The starting design is an antibody Fv set against a PEP-utilising enzyme mobile domain-containing protein from Bacteria candidate phyla.

Target: MQQIKGFAGSQGSVTDIARVLLDINEIGKFEAGNILVTVSTSPQWTPIMRLASAIVTDIGGSLSHAAIVSREFGIPAVVGTKKATKTIKDGQKITVDGSKGIVYLS

Starting design: VH: QVQLQQPGAELVRPGASVKLSCKASGYTFTDYYMNWFKQRPDQGLEWIGRIYAYSLRTHYNQKFKDKAILTVDRSSSTAYMQLSSLTSEDSAVYYCTRVDAYKSGTTPFQYWGQGTSVTVSS VL: DVVMTQTPLSLPVSLGDQASISCRSSQTLLQLLLRNHYHWYLQKPGQSPKLLIYKVSNRASGVPDRFSGSGSGTDFTLKISRVEAEDLGVYFCSQKVEFPFTFGGGTKLEIK

Computed backbone of the complex, before any changes:
Amino acid sequence: MQQIKGFAGSQGSVTDIARVLLDINEIGKFEAGNILVTVSTSPQWTPIMRLASAIVTDIGGSLSHAAIVSREFGIPAVVGTKKATKTIKDGQKITVDGSKGIVYLS
Amino acid sequence: QVQLQQPGAELVRPGASVKLSCKASGYTFTDYYMNWFKQRPDQGLEWIGRIYAYSLRTHYNQKFKDKAILTVDRSSSTAYMQLSSLTSEDSAVYYCTRVDAYKSGTTPFQYWGQGTSVTVSS
Amino acid sequence: DVVMTQTPLSLPVSLGDQASISCRSSQTLLQLLLRNHYHWYLQKPGQSPKLLIYKVSNRASGVPDRFSGSGSGTDFTLKISRVEAEDLGVYFCSQKVEFPFTFGGGTKLEIK
């Protein structure tokens, strides 16, 4: 089982479908309950983050927008993975362990 | 051919529980969410929740969070909804409908069971 | 919860008439951003709902071209150019942008 390591952004564990969004213009492929996989988030992303089952980002730490907003919403998050958007395929089943800061690929 | 088989009717007493089944065939059960709906004769369709047959991840309409429990049996490709503490307000037709978990943009509720009519009466 | 407001509630027609049914979602940022998550269904007496139009304007397989869908903002319209007897029933619009997924209250298309 392949793993991607990052930082624990927000506690919890979820297994669901990944949607890889490289910029906000791609939001049309996101469906409520998907796992959001993106480079980073900013306030412009906040509405779509509320729909997500989990958040995974390439950059950021425990004080990033992704981590802070995910904790506020109670959504598991792994941040600062460096390579999640390049390694995870759109539509892939993944497990996000926000407590350990690990993403498991299936 | 996709099929979702539901029992036609259930007659139950107030205060009891009932477990409704939805047996799936003609597709890979674990690739789909199973969604459940309630429809009363004088009202529209209400989404109760869904379960991802792969991971058992659930999403509930908050209105039904204390009323309904969604489960699956992957070995029999069957989804279940247990309704508890039944009252006359729970008398309705309950539908199951599946949605492809992988495809964005093709998420309409296309394939429906025939519905189970639940009647709660003393 | 996102309210899907559907009008009219009852639409009496003669066969061969044009029919038009309107649906409006509660206006939120997400409802305006995610337009391809709106669908139309037809339910005949004693039957399950059947998909008619998906993603605002696309006809489902087997749906005649007399059915068309359109939308602007959070306002959506279903049109039937020439009503046939098989078109009678209750029409529902739906949104799948936000949990909980919600349906309009329905429009009953019936013979006057």

Numbering runs sequentially along each chain. VH lies along a target strand, with VH Y33 hydrogen-bonding to D16, CDR-H2 covering V14 through I17, and VH D31 forming a salt bridge with K93. CDR-H3 reaches target R19 and E31, while leucines in VL CDR-L1 rest on the helical residues I27, P47 and L51. All structures and outcomes here come from computation, not from an assay.

## VH Y33V

VH Y33, which hydrogen-bonds to target D16, becomes valine. The modelled interface deteriorates sharply, leaving no reliable pose. Valine is short and has no hydroxyl, so losing the link to D16 is a likely cause.

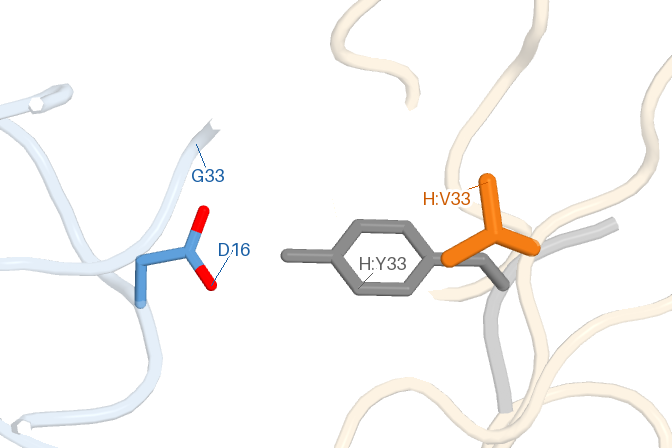
VH Y33V near target D16 and G33, with the old side chain gray, the new one orange and target residues blue. These views use one predicted model apiece and draw its polar contacts as dashes; the text goes by what most predictions agree on, which may be fewer bonds.

## VH S104T

VH S104 sits against target E31, and threonine adds a methyl group to it. Computed binding drops steeply, and the model cannot place the antibody with confidence. A branched side chain may crowd this spot or strain CDR-H3.

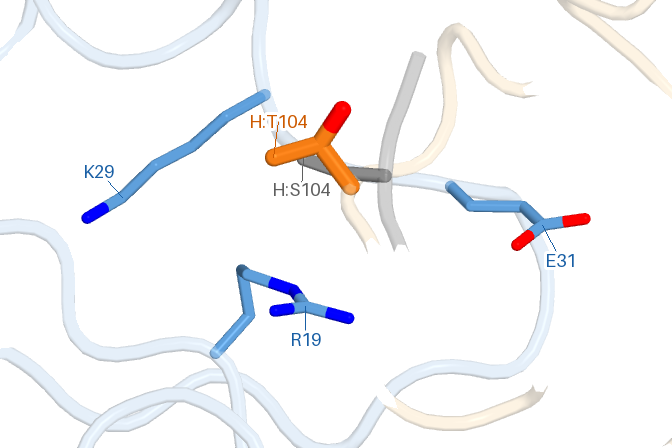
VH S104T with target R19, K29 and E31.

## VH K103Y

Tyrosine replaces VH K103, which only grazes target R19 and E31. The variant scores far below the parent sequence and has no dependable pose. Lysine's faint contacts do not explain so large an effect, though its charge or flexibility may matter.

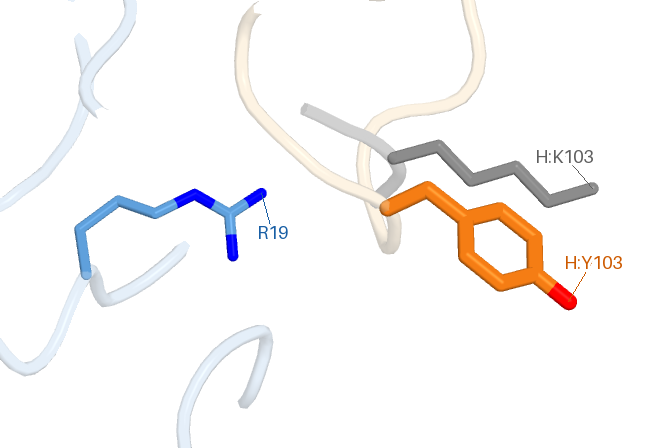
VH K103Y beside target R19.

## VL L29Y, L34G and F101V

VL L29 lies on target P47, VL L34 on I27, and VL F101 brushes A32. Substituting them together is expected to hurt badly, and no convincing pose emerges. Disrupted hydrophobic packing is plausible, but no single substitution can be blamed.

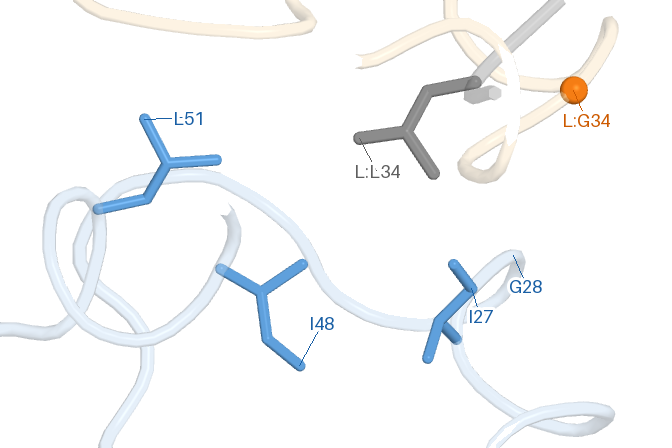
VL L34G with target I27, G28, I48 and L51.

## VH Y102E

VH Y102 hydrogen-bonds to target R19 through its backbone, and here it becomes glutamate. The modelled interface improves greatly, making this the new parent sequence.

E102 keeps the backbone bond and adds packing on target G91. Elsewhere, VL L30 reaches I48, and VL H37 meets E31 and bonds to the G28 backbone. An acidic side chain may suit the neighbourhood of target R19 and K93, although it forms no salt bridge.

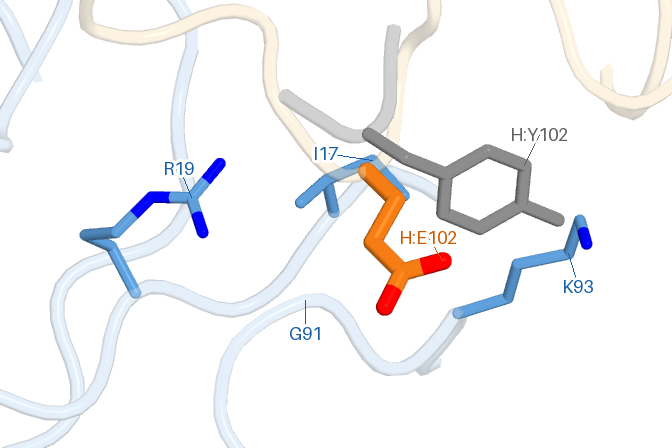
VH Y102E among target I17, R19, G91 and K93.

## VH G105P

In the current parent sequence, VH G105 lightly touches target R19, K29, F30 and E31. With proline there, the antibody is much less likely to bind, by the model.

Proline packs on those same residues, and VH S104 gains a hydrogen bond to E31. However, the VH R57 salt bridge to D16 disappears, as do the VL contacts with I48 and the G28 backbone. The rigid ring probably reshapes the loop at the expense of the wider fit.

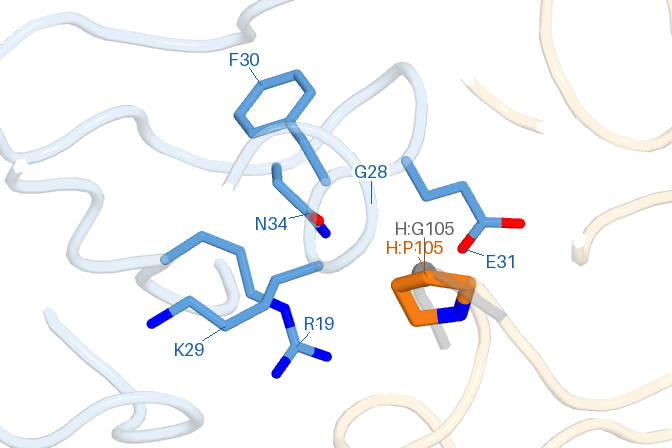
VH G105P with target R19, K29, F30 and E31.

## VH T106E

VH T106, in slight contact with target G28 and K29, becomes glutamate. Computed binding goes up, and the substitution joins Y102E in the parent sequence.

E106 only skims K29, while VL K96 gains contact with target E31. A negative charge near K29 could be favorable, but the contacts offer no firm explanation.

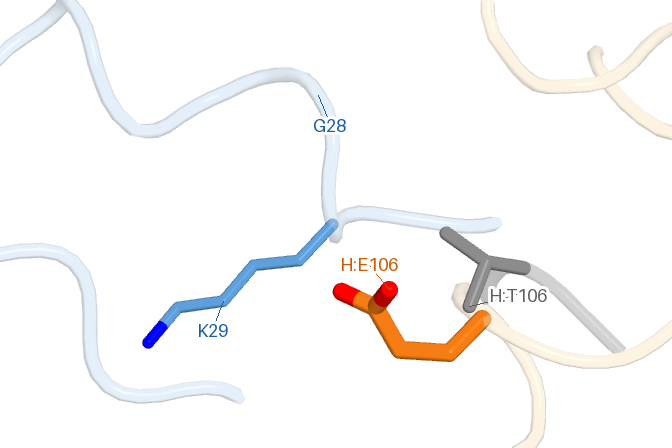
VH T106E beside target G28 and K29.

## VL R35M

Methionine replaces VL R35, which has no consistent contact with the target. The variant scores about level with the parent sequence and is not kept. Methionine does not engage the target either, which probably explains the tolerance, even though the VH R57 bridge to D16 and the VL L30 contact with I48 are lost.

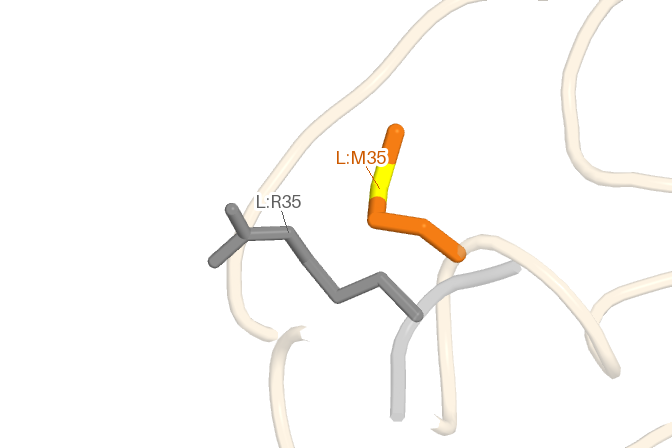
VL R35M, with no target residue close enough to draw.

## VH R57N

VH R57 rests on target V14 and forms a salt bridge with D16. Asparagine leaves computed binding essentially unchanged, so the parent sequence stands.

N57 still meets V14 and hydrogen-bonds to D16 and S53, while VL contacts with P47, I48 and E31 fall away. Neutral hydrogen bonds appear able to stand in for the charge pair.

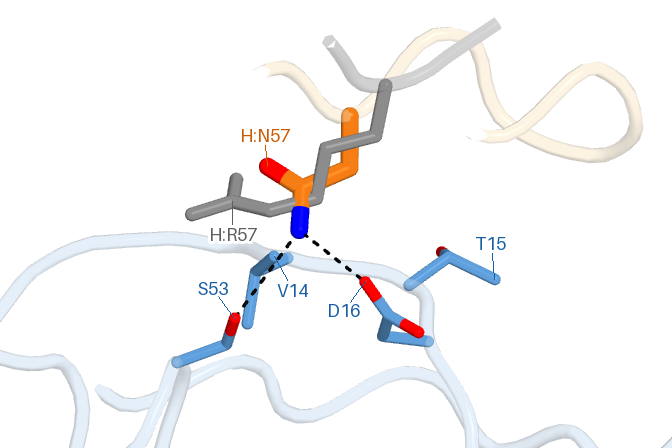
VH R57N with target V14, T15, D16 and S53.

## VH R57N, G105A and P108G

This variant again replaces VH R57, the partner of target V14 and D16. It also changes VH G105, which grazes R19, G28, K29 and E31, and VH P108, which has no stable target contact. The combination scores above the parent sequence, and all three substitutions are carried forward.

N57 bonds to D16 and S53 as before, A105 brushes K29 and E31, and G108 stays clear of the target. VH S104 loses a bond to N34, and VL K96 its packing on E31. Since R57N alone was neutral, the gain probably involves the shape of CDR-H3, but the individual contributions cannot be separated.

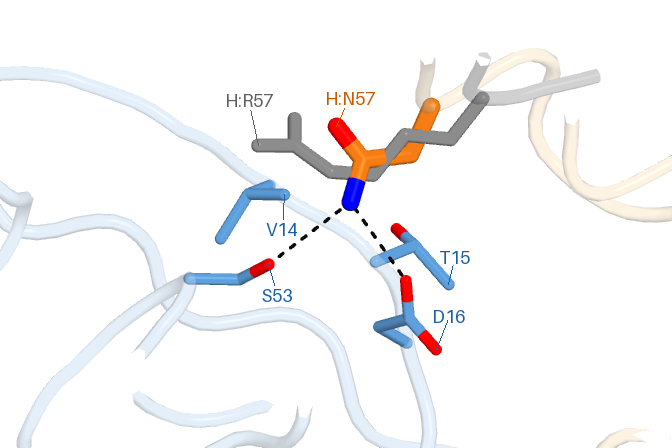
VH R57N in the combined variant, with target V14, T15, D16 and S53.

## VL L30Y

VL L30, nestled against target P47 and L51, becomes tyrosine. The model rates this about the same, and leucine stays.

Y30 makes no lasting contact, and VL L33 leaves I27. New contacts may compensate: VL R35 meets I27 and the F30 backbone, and VH Y52 reaches K93.

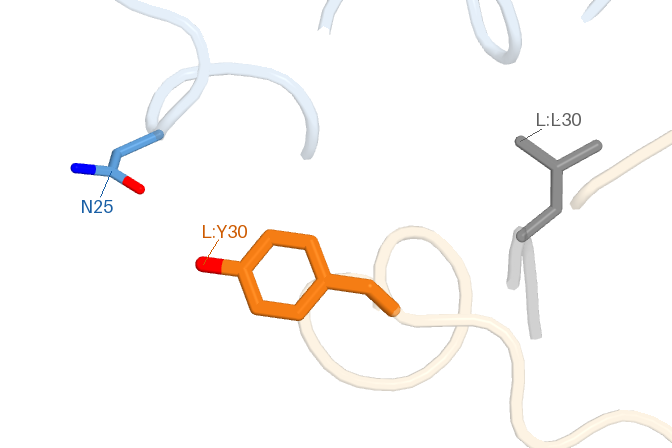
VL L30Y near target N25, with the old binder overlaid on the new pose.

## VL L30M

Methionine now takes the place of VL L30 on target P47 and L51. Computed binding holds steady, and the substitution is not adopted.

M30 spreads across I27, P47, I48 and L51, and VH Y52 again reaches K93. A flexible nonpolar chain fits this patch, but the extra coverage apparently adds little.

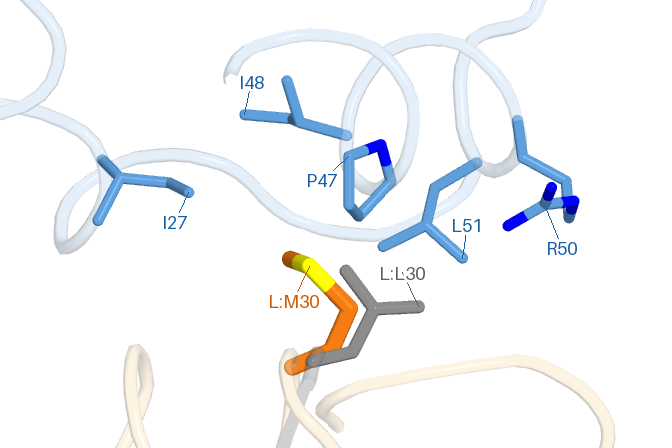
VL L30M with target I27, P47, I48 and L51.

## VL L30G

Glycine removes the VL L30 side chain that lies on target P47 and L51. The variant scores much like the parent sequence, which is retained.

G30 has no regular target contact, and VH Y52 once more gains K93. Taken with tyrosine and methionine, this suggests the interface depends little on this side chain.

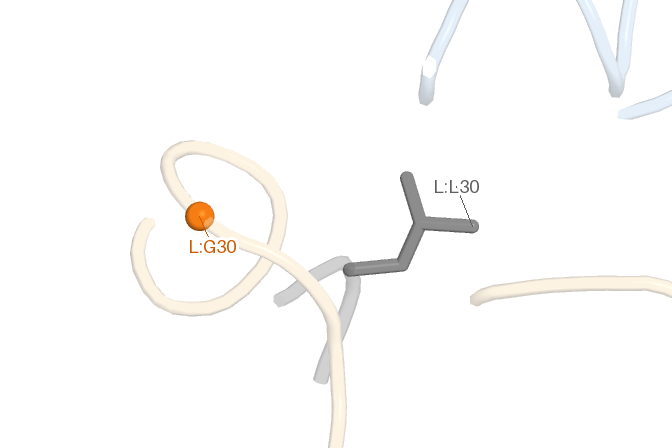
VL L30G, with the old binder overlaid on the new pose and no target residue close enough to draw.

## VH N57F, VH E102M and VL L30R

VH N57 touches target V14 and bonds to D16 and S53. VH E102 contacts R19 and G91, and VL L30 meets P47 and L51. Changing all three is expected to hurt.

F57 packs on V14 and S53 without the hydrogen bonds, M102 keeps the backbone bond to R19 but loses G91, and R30 leaves the target. VH A105 gains a bond to E31, and VL R35 takes over from L33 at I27. The lost VH polar groups are plausible causes, though none of these substitutions is tested alone.

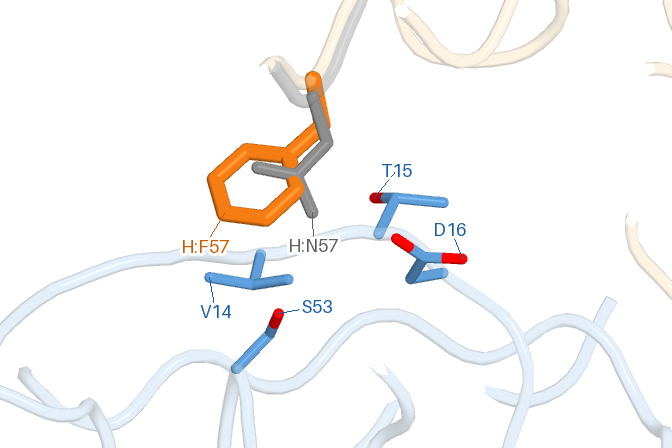
VH N57F with target V14, T15, D16 and S53.

## VH Y33N

VH Y33, which now both packs against target D16 and bonds to it, becomes asparagine. Computed binding falls a long way.

N33 merely grazes I17. VH N57 loses V14 and S53, and VH A101 loses I17. VH S104 gains a backbone bond to R19, but VH E106 moves against the like-charged E31. As valine also fared badly, this position seems to need tyrosine's reach and ring, beyond polarity alone.

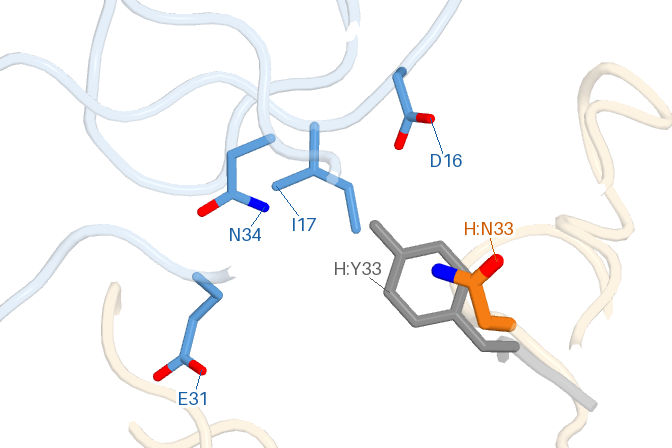
VH Y33N with target D16, I17, E31 and N34.

## What this target wants

The best design carries VH R57N, Y102E, G105A, T106E and P108G, with VL unchanged. It scores far above the start, with a confidently predicted interface.

Final design: VH: QVQLQQPGAELVRPGASVKLSCKASGYTFTDYYMNWFKQRPDQGLEWIGRIYAYSLNTHYNQKFKDKAILTVDRSSSTAYMQLSSLTSEDSAVYYCTRVDAEKSAETGFQYWGQGTSVTVSS VL: DVVMTQTPLSLPVSLGDQASISCRSSQTLLQLLLRNHYHWYLQKPGQSPKLLIYKVSNRASGVPDRFSGSGSGTDFTLKISRVEAEDLGVYFCSQKVEFPFTFGGGTKLEIK

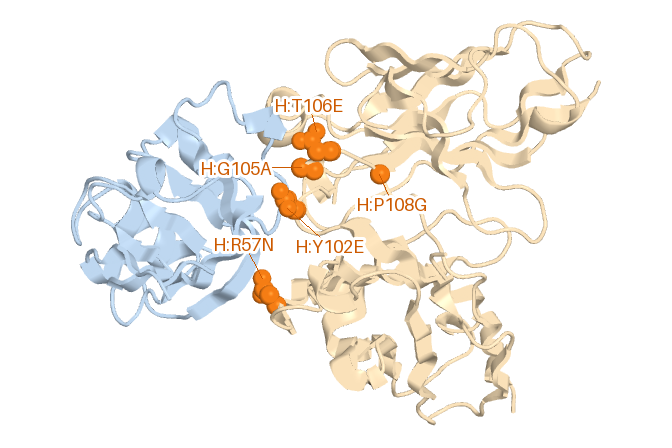
The final complex, with the target pale blue, the binder pale orange and the side chains that differ from the start as orange spheres.

The predictions favor tyrosine at VH 33 to reach target D16, and glutamate at VH 102 and 106, near R19 and K29 respectively. VH 57 accepts arginine or asparagine, both able to bond with D16. Target E31 is met by VH S104 and by salt bridges from VH R50 and VL K96. The CDR-H2 aromatics and VH D31 also remain along the target's strands, though they were never varied.

In CDR-H3, the model prefers lysine at VH 103, serine at 104 and a small residue at 105. VL keeps a nonpolar face against target I27, P47 and L51, with latitude at VL 30 and 35. The predictions argue against short side chains at VH 33, against tyrosine at VH 103, threonine at 104 or proline at 105, and against making VL L29Y, L34G and F101V together.